The target is the phycobilisome degradation protein NblA from Oscillatoriales: MEIQGDRLSTEQLVERILLSGEVSRIDREQLKLALLNDSITEKELVLIEQVLDRVRKGLLNIVDKNSI

The starting antibody Fv, numbered sequentially along each chain: VH: EVKLEESGGGLVQPGGSMKLSCVASGFLKIMIGINWVRQSPEKGLEWVAEIRNGVYPTVTYYAESVKGRFTISSDKSKRSVYLQMNNLRAEDTGIYFCSLFILGDNYWGQGTLVTVSS VL: QAVVTQESALTTSPGETVTLTCRSSTGPGIAIRQLNWVQEKPDHLFTGLIGGTSNREPGVPARFSGSLIGDKAALTITGAQTDDEAIYFCALVVGNEIVFGGGTKLTVL

A model of the two together, with the target as the first chain:
């Protein structure tokens, strides 16, 4: 389901996740779609990797709620 | 659709070598956090190694039981991860799976059997 | 160093609610956000069920849920089905390693 449209860039999305400390179900889907994009930039990859690493270390919460 | 397919298992003598392959489809250009996990009747599920292929540099991790003997590597252009296993021992016998744990999702392959026996 | 402990076997009946548990030797406060549940069916068919303690993975039936109960992570099956007969493993990320529990064999009679 497409909820937030495409107005958030990967950079904006990652910044919001890092500030909130939470990765919602919608956030996770958007990040996975970005990883599938052939045009993903190196800067975007670095940003996404920061989220993945923090999730792995328990520094971000994976939550089931939709993000706003 | 993400799929993981292992290959390269078989019968090998103690002290021998074997190379396993894992092909990932569905993730086009990035292989983040691919693991090898093995299953044996004696030890159950045992994590073996991980390779993280985000941005440079590549990072690898190994279970203590395999350090110095096993090497994990990747070829992003082939969407493949490899496990080079050297100086194999009977206790390395098991079914080897590649798996991907990403953002709360767990993907597993079908496994490839490695038997280390005289 | 961490040891992850699960019940070795549990038996339930169709329609019943059953709870499987997973405890780490590092005690309560084990990183709840890092604990995953996977299902094994014959022949060595592994399917992810729960990630990050409570996140139901895509395509997993709603009768499966993950939670924290006291000092343990829990997998609850509400209204068990015969097709749920399987072995269930929990997995915990500790440092840069993954530690698996011994698995719980669930029988549905």
């Amino acid at each position: 389901m497409e909820i937030q449209g495409d107005r958030l860039s990967t950079e904006q999305l990652v910044e919001r996740i890092l500030l909130s400390g939470e990765v919602s179900r919608i956030d996770r889907e958007q990040l996975k779609l970005a990883l599938l994009n052939d045009s993903i930039t190196e800067k975007e990859l670095v940003l996404i990797e920061q989220v993945l690493d923090r999730v792995r270390k328990g520094l971000l919460n994976i939550v089931d709620k939709n993000s706003i | 659709e993400v799929k993981l397919e292992e290959s390269g298992g078989g019968l090998v003598q103690p002290g021998g070598s074997m190379k396993l392959s894992c092909v990932a489809s569905g993730f086009l250009k990035i292989m983040i956090g691919i693991n090898w996990v093995r299953q044996s009747p004696e030890k159950g599920l045992e994590w073996v190694a991980e390779i993280r292929n985000g941005v440079y540099p590549t990072v690898t991790y190994y279970a203590e039981s395999v350090k110095g003997r096993f090497t994990i590597s990747s070829d992003k252009s082939k969407r493949s991860v490899y496990l080079q296993m050297n100086n194999l021992r009977a206790e390395d016998t098991g079914i080897y799976f590649c798996s991907l744990f990403i953002l709360g999702d767990n993907y597993w392959g079908q496994g490839t059997l490695v038997t280390v026996s005289s | 160093q961490a040891v992850v402990t699960q019940e070795s076997a549990l038996t339930t009946s169709p329609g019943e609610t059953v709870t499987l548990t997973c405890r780490s030797s590092t005690g309560p406060g084990i990183a709840i956000r890092q604990l995953n549940w996977v299902q094994e069916k014959p022949d060595h068919l592994f399917t992810g069920l729960i990630g990050g303690t409570s996140n139901r993975e895509p395509g997993v039936p709603a009768r499966f849920s993950g939670s924290l109960i006291g000092d343990k992570a829990a997998l609850t099956i509400t209204g068990a089905q015969t097709d749920d007969e399987a072995i269930y493993f929990c997995a915990l990320v500790v440092g840069n390693e993954i530690v698996f529990g011994g698995g719980t064999k669930l029988t549905v009679l």

Every structure and binding outcome here is a computed prediction; nothing is measured.

## Design 1: CDR-H1

Would heavy-chain M31L, at a residue with no steady target contact, make the binder better? Probably not; predicted binding looks unchanged. Leucine also stays clear of the target, which likely explains why.

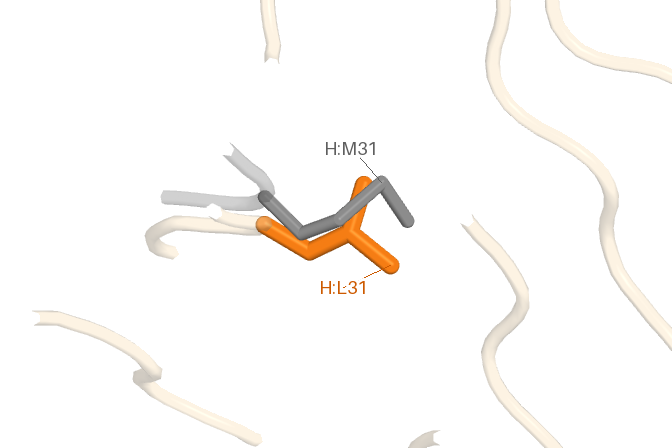
Heavy-chain M31L, old side chain gray and new orange, with no target residue (otherwise blue) close enough to draw. Each close-up shows one of several predicted models, with close polar atoms joined by dashes; some don't hold up in repeat predictions, and the text doesn't count them.

## Design 2: CDR-H1 and CDR-H3

Heavy-chain L28 grazes target L36 and D38, and heavy-chain D105 forms a salt bridge with target K32. How does L28I/D105S affect recognition? It looks essentially the same in the prediction. Isoleucine rests against D38 and serine hydrogen-bonds to K32, so a neutral polar partner may suffice for that lysine.

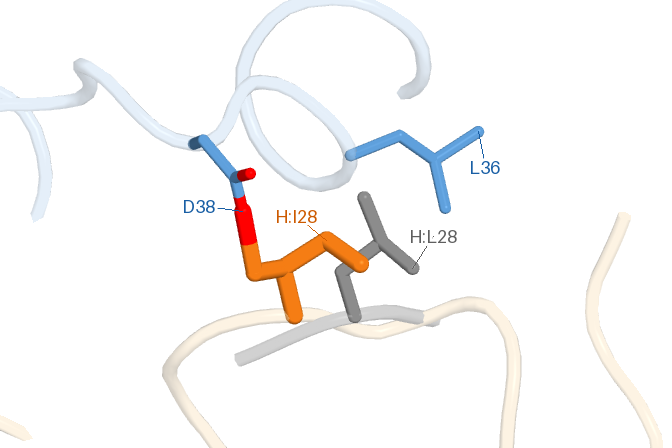
Heavy-chain L28I with target L36 and D38.

## Design 3: CDR-L1

Light-chain R33 lies against target G58 and N61, hydrogen-bonding to both. Is the R33K variant predicted to bind more strongly? No, it appears comparable. Lysine keeps the charge but only brushes N61, suggesting that arginine's bonds contribute little.

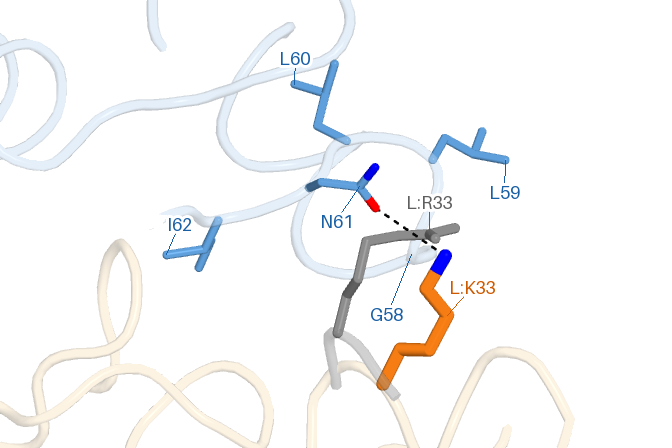
Light-chain R33K with target G58 through I62.

## Design 4: CDR-L2

Light-chain N55 hydrogen-bonds to target R28 and touches target I62. Can I order N55S without worrying about losing binding? Yes, binding is predicted to improve, and this design becomes the reference. Serine keeps both contacts and adds a hydrogen bond to target D64. Its smaller side chain may fit this spot more easily.

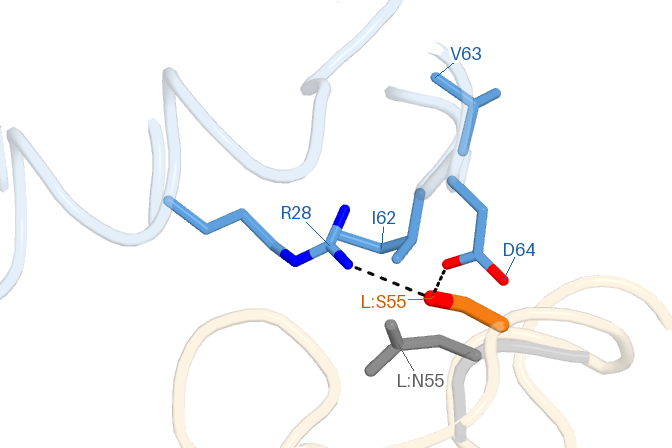
Light-chain N55S with target R28, I62, V63 and D64.

## Design 5: CDR-H3

Heavy-chain L103 nestles against target R28, L31 and L52, with a backbone hydrogen bond to R28. Would L103F make the binder better? Probably not; modelled binding looks unchanged. Phenylalanine also reaches target K32 and V51 but loses the hydrogen bond, so gain and loss may cancel.

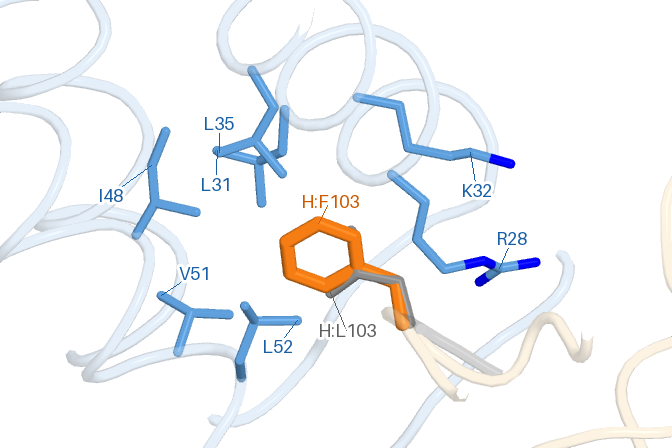
Heavy-chain L103F among target residues including R28, L31, K32, V51 and L52.

## Design 6: CDR-H2 and CDR-H3

Heavy-chain N53 has no steady target contact, while heavy-chain D105 pairs with target K32. What does N53I/D105G do to recognition? Predicted recognition suffers. Neither new residue holds the target. Leaving K32 without this partner is a plausible cause, though either substitution could also disturb its loop.

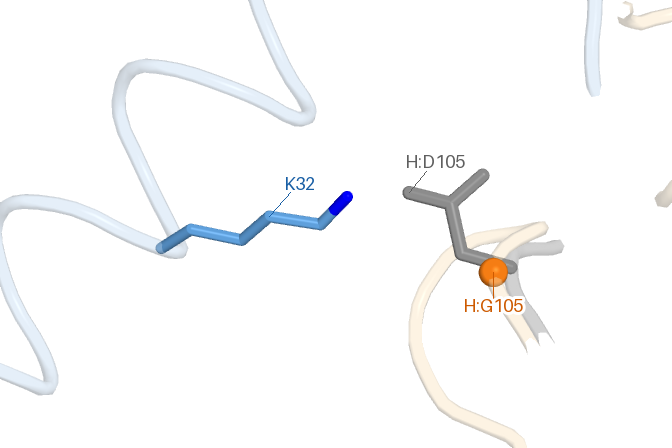
Heavy-chain D105G with target K32.

## Design 7: CDR-L2

Light-chain S55 hydrogen-bonds to target R28 and D64 and touches I62. Is the S55G variant predicted to bind more strongly? No, it appears comparable, and serine stays. Glycine only skims R28, while heavy-chain contacts form with target D38 and E49. These may compensate, or serine's advantage over asparagine may owe more to size than to hydrogen bonds.

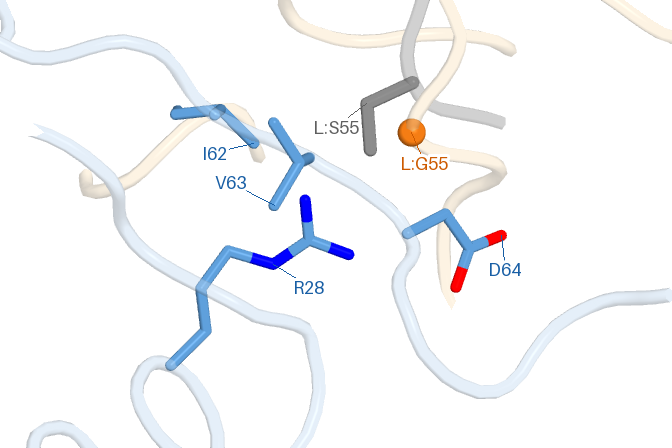
Light-chain S55G with target R28, I62, V63 and D64.

## Design 8: CDR-H1 and CDR-L2

Heavy-chain I30 leans on target L45, and light-chain S54 grazes target D64. Can I order heavy-chain I30M/light-chain S54E without losing binding? Yes, binding is expected to hold steady. Methionine leaves L45 and brushes target L35, while glutamate hardly meets D64, perhaps too little for their like charges to matter.

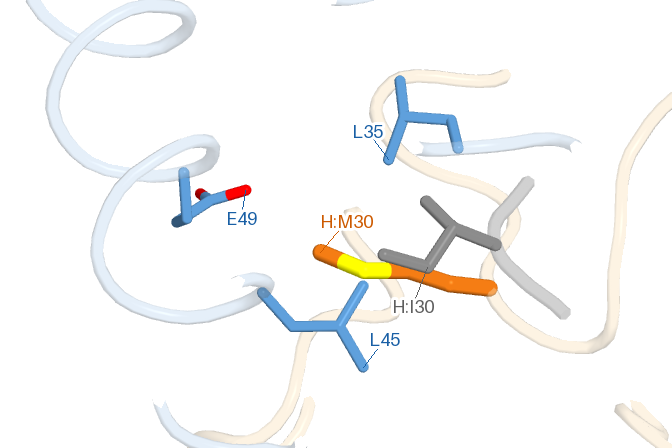
Heavy-chain I30M with target L35, L45 and E49.

## Design 9: CDR-L2

Light-chain S55 contacts target R28, I62 and D64, while light-chain P58 just reaches target R25. Would S55D/P58D make the binder better? Probably not; it looks worse in the prediction. D55 gains a salt bridge to R28 but loses I62 and D64, and D58 sits near target E29. Repulsion from the target's acidic residues may outweigh the bridge, though neither substitution is tested alone.

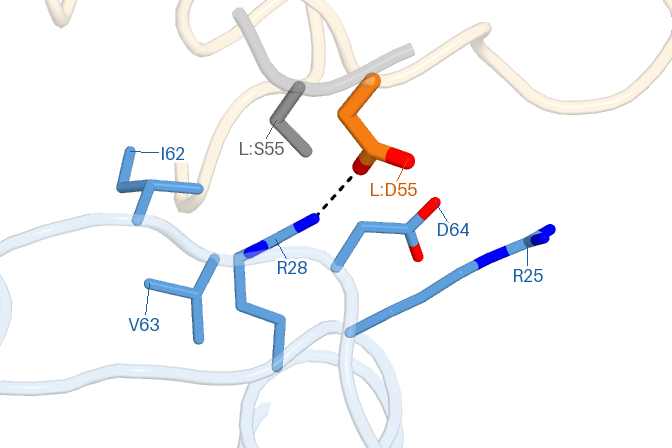
Light-chain S55D with target R25, R28 and I62 through D64.

## Design 10: CDR-H2 and CDR-L1

Heavy-chain G54 skims target E49, as light-chain Q34 does target V55, R56 and G58. How does heavy-chain G54H/light-chain Q34D affect recognition? Computed recognition looks essentially the same. Histidine hydrogen-bonds to E49 and aspartate rests on target V55. Heavy-chain V55, however, loses its backbone bond to E49 and its contact with target L45, possibly offsetting the gains.

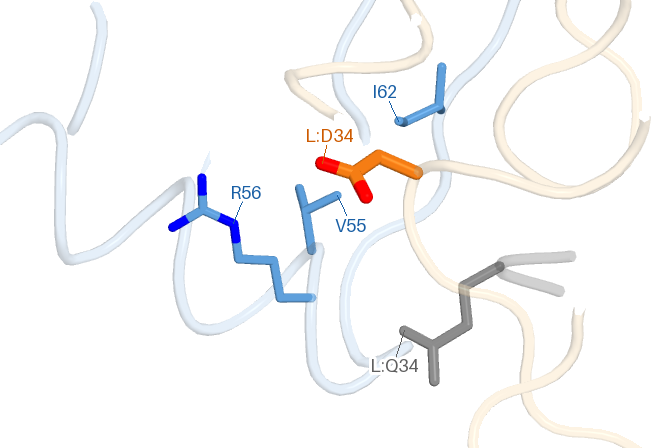
Light-chain Q34D with target V55, R56 and I62, the old binder laid onto the new pose.

## Design 11: CDR-H3

Heavy-chain D105 forms a salt bridge with target K32. Is D105S alone predicted to strengthen binding? No, it appears comparable. Serine hydrogen-bonds to K32, as in design 2, suggesting that the negative charge is dispensable.

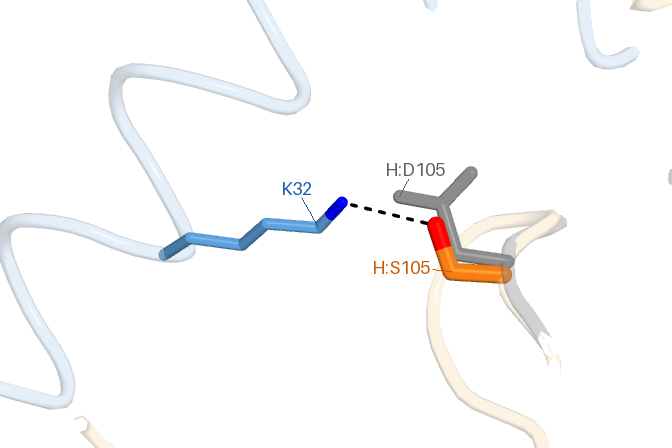
Heavy-chain D105S with target K32.

## Design 12: CDR-H3

Can I order heavy-chain D105Q, replacing that same partner of target K32, without losing binding? Yes, predicted binding should hold steady. Glutamine also hydrogen-bonds to K32, whose flexible side chain probably accommodates partners of different lengths.

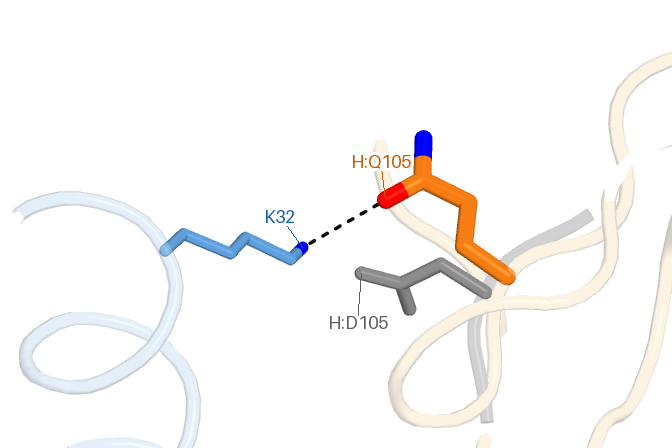
Heavy-chain D105Q with target K32.

## Design 13: CDR-H3 and CDR-L3

Heavy-chain D105 still pairs with target K32, and light-chain V93 hardly reaches target R56. Would heavy-chain D105Y/light-chain V93L make the binder better? Probably, yes; predicted binding improves, and both join light-chain N55S in the reference. Tyrosine lies against target R28 and K32 and hydrogen-bonds to target E29, while the longer leucine settles against R56. Added packing at either site could explain the gain.

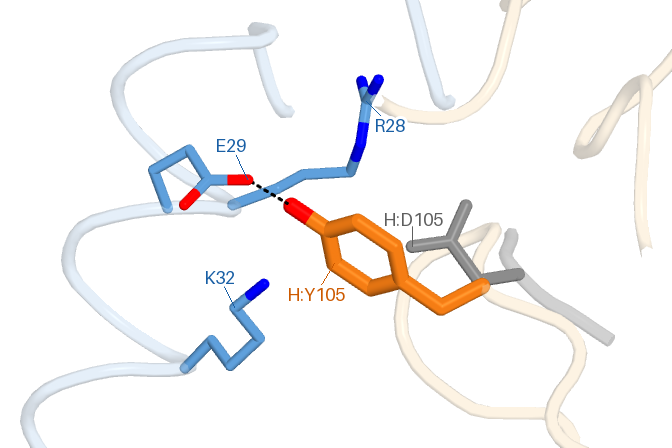
Heavy-chain D105Y with target R28, E29 and K32.

## Design 14: CDR-H2 and CDR-H3

Heavy-chain P57 has no steady target contact, while heavy-chain Y105 meets target R28, E29 and K32. What is the effect of P57S/Y105E on recognition? Predicted recognition improves, making this the reference.

Glutamate restores the salt bridge to K32, despite lying near the like-charged E29. Serine stays off the target, but heavy-chain R52 gains a salt bridge to target D53, and heavy-chain Y56 a hydrogen bond to target E42. Removing proline may let CDR-H2 settle better, although the two substitutions' effects cannot be separated.

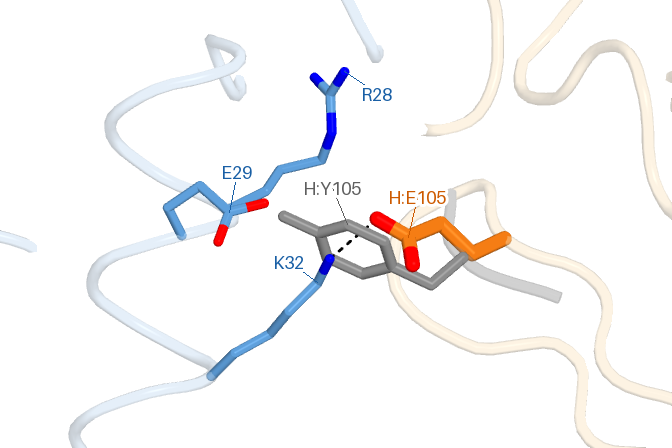
Heavy-chain Y105E with target R28, E29 and K32.

## Design 15: CDR-H1 and CDR-H2

Heavy-chain F27 covers target K32 and L36, while heavy-chain Y56 touches target E42 and V46, hydrogen-bonding to E42. Is the F27H/Y56V variant predicted to bind more strongly? No, it appears to bind more weakly. Histidine only grazes target L35 and L36, and valine makes no steady contact. One or both of the larger aromatic rings probably supply useful packing.

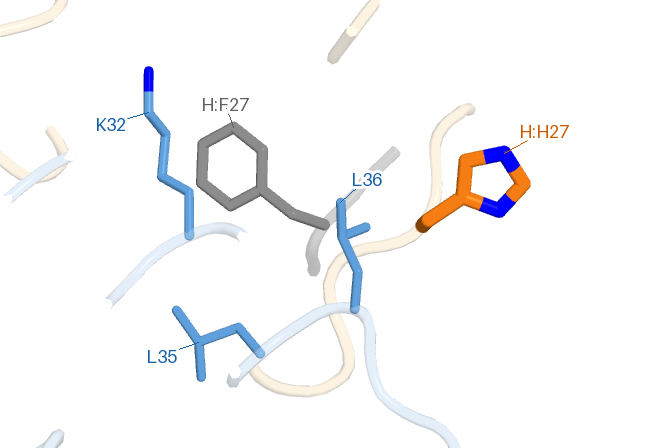
Heavy-chain F27H with target K32, L35 and L36.

## Design 16: CDR-H3

Heavy-chain L103 sits against target R28, L31 and L52, and heavy-chain E105 pairs with target K32. Can I order L103V/E105Q without losing binding? No, predicted binding drops sharply. Valine falls short of L52, glutamine scarcely meets K32, and CDR-H1 loses contacts with target L36, D38 and E49. Glutamine is tolerated in design 12, which casts suspicion on the shorter valine, but that comparison uses a different reference.

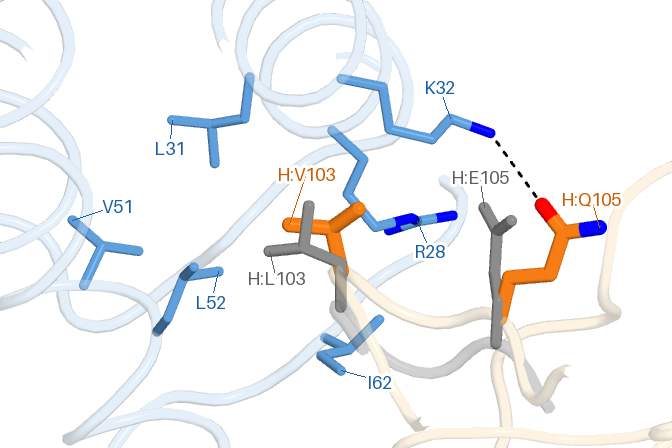
Heavy-chain L103V/E105Q among target residues including R28, L31, K32 and L52.

## Design 17: CDR-H1 and CDR-H3

Heavy-chain K29 touches target L35 and forms a salt bridge with target D38, as heavy-chain E105 does with target K32. Would K29F/E105D make the binder better? Probably not; modelled binding looks worse. Phenylalanine finds no steady contact, while aspartate keeps the K32 bridge. Losing the D38 pairing may be responsible, but CDR-H2 also loses bonds to target D53 and E42, and the shorter aspartate could contribute.

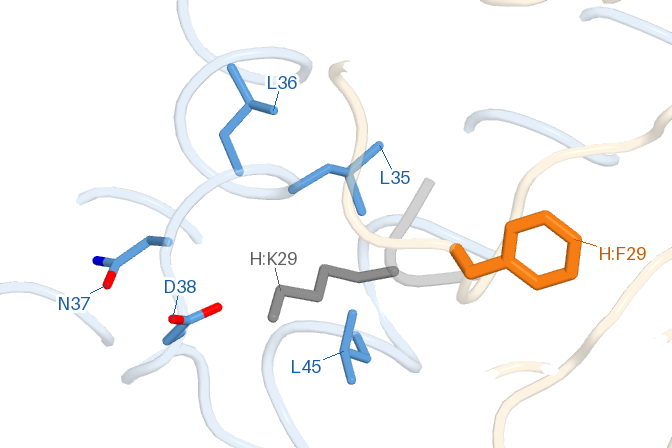
Heavy-chain K29F with target L35 through D38 and L45.

## What does NblA want from a binder?

Design 14 is the best overall, carrying heavy-chain P57S/D105E and light-chain N55S/V93L. It is predicted to bind far better than the starting design, with moderate confidence in the modelled interface.

Its sequence: VH: EVKLEESGGGLVQPGGSMKLSCVASGFLKIMIGINWVRQSPEKGLEWVAEIRNGVYSTVTYYAESVKGRFTISSDKSKRSVYLQMNNLRAEDTGIYFCSLFILGENYWGQGTLVTVSS VL: QAVVTQESALTTSPGETVTLTCRSSTGPGIAIRQLNWVQEKPDHLFTGLIGGTSSREPGVPARFSGSLIGDKAALTITGAQTDDEAIYFCALLVGNEIVFGGGTKLTVL

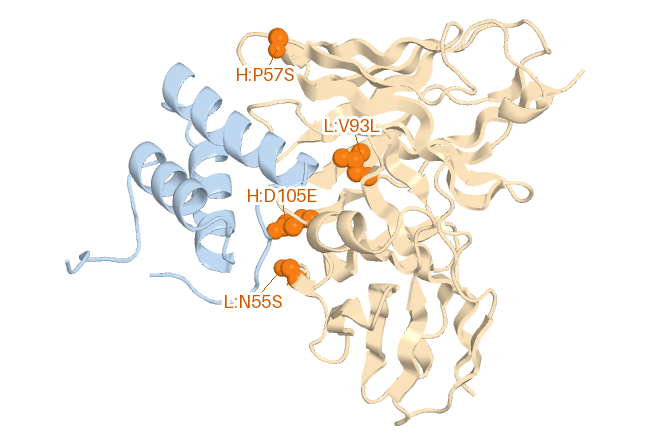
The final complex, target pale blue and binder pale orange, with side chains that differ from the start as orange spheres.

The predictions favor a hydrophobic core against the target's helices. Heavy-chain I32, I102 and L103 gather on target L52, and position 103 seems to need enough reach to meet it, as leucine and phenylalanine have. Heavy-chain 105 suits a partner for target K32: the best design uses glutamate, though serine and glutamine each match aspartate in an earlier reference.

Around this core, the favored design keeps aromatic rings at heavy-chain 27 and 56, and salt bridges from heavy-chain K29, E50 and R52 to target D38, R56 and D53, respectively; E50 and R52 are never varied. Light-chain 55 does best with a small residue, serine or glycine. Leucine at light-chain 93 and serine at heavy-chain 57 accompany gains, each as half of a pair.

The predictions argue against shrinking heavy-chain 103 or the two aromatics, putting glycine at heavy-chain 105, giving up the charge of heavy-chain K29, or placing aspartates at light-chain 55 and 58. Each warning comes from a double substitution, so the blame on any single position remains an inference.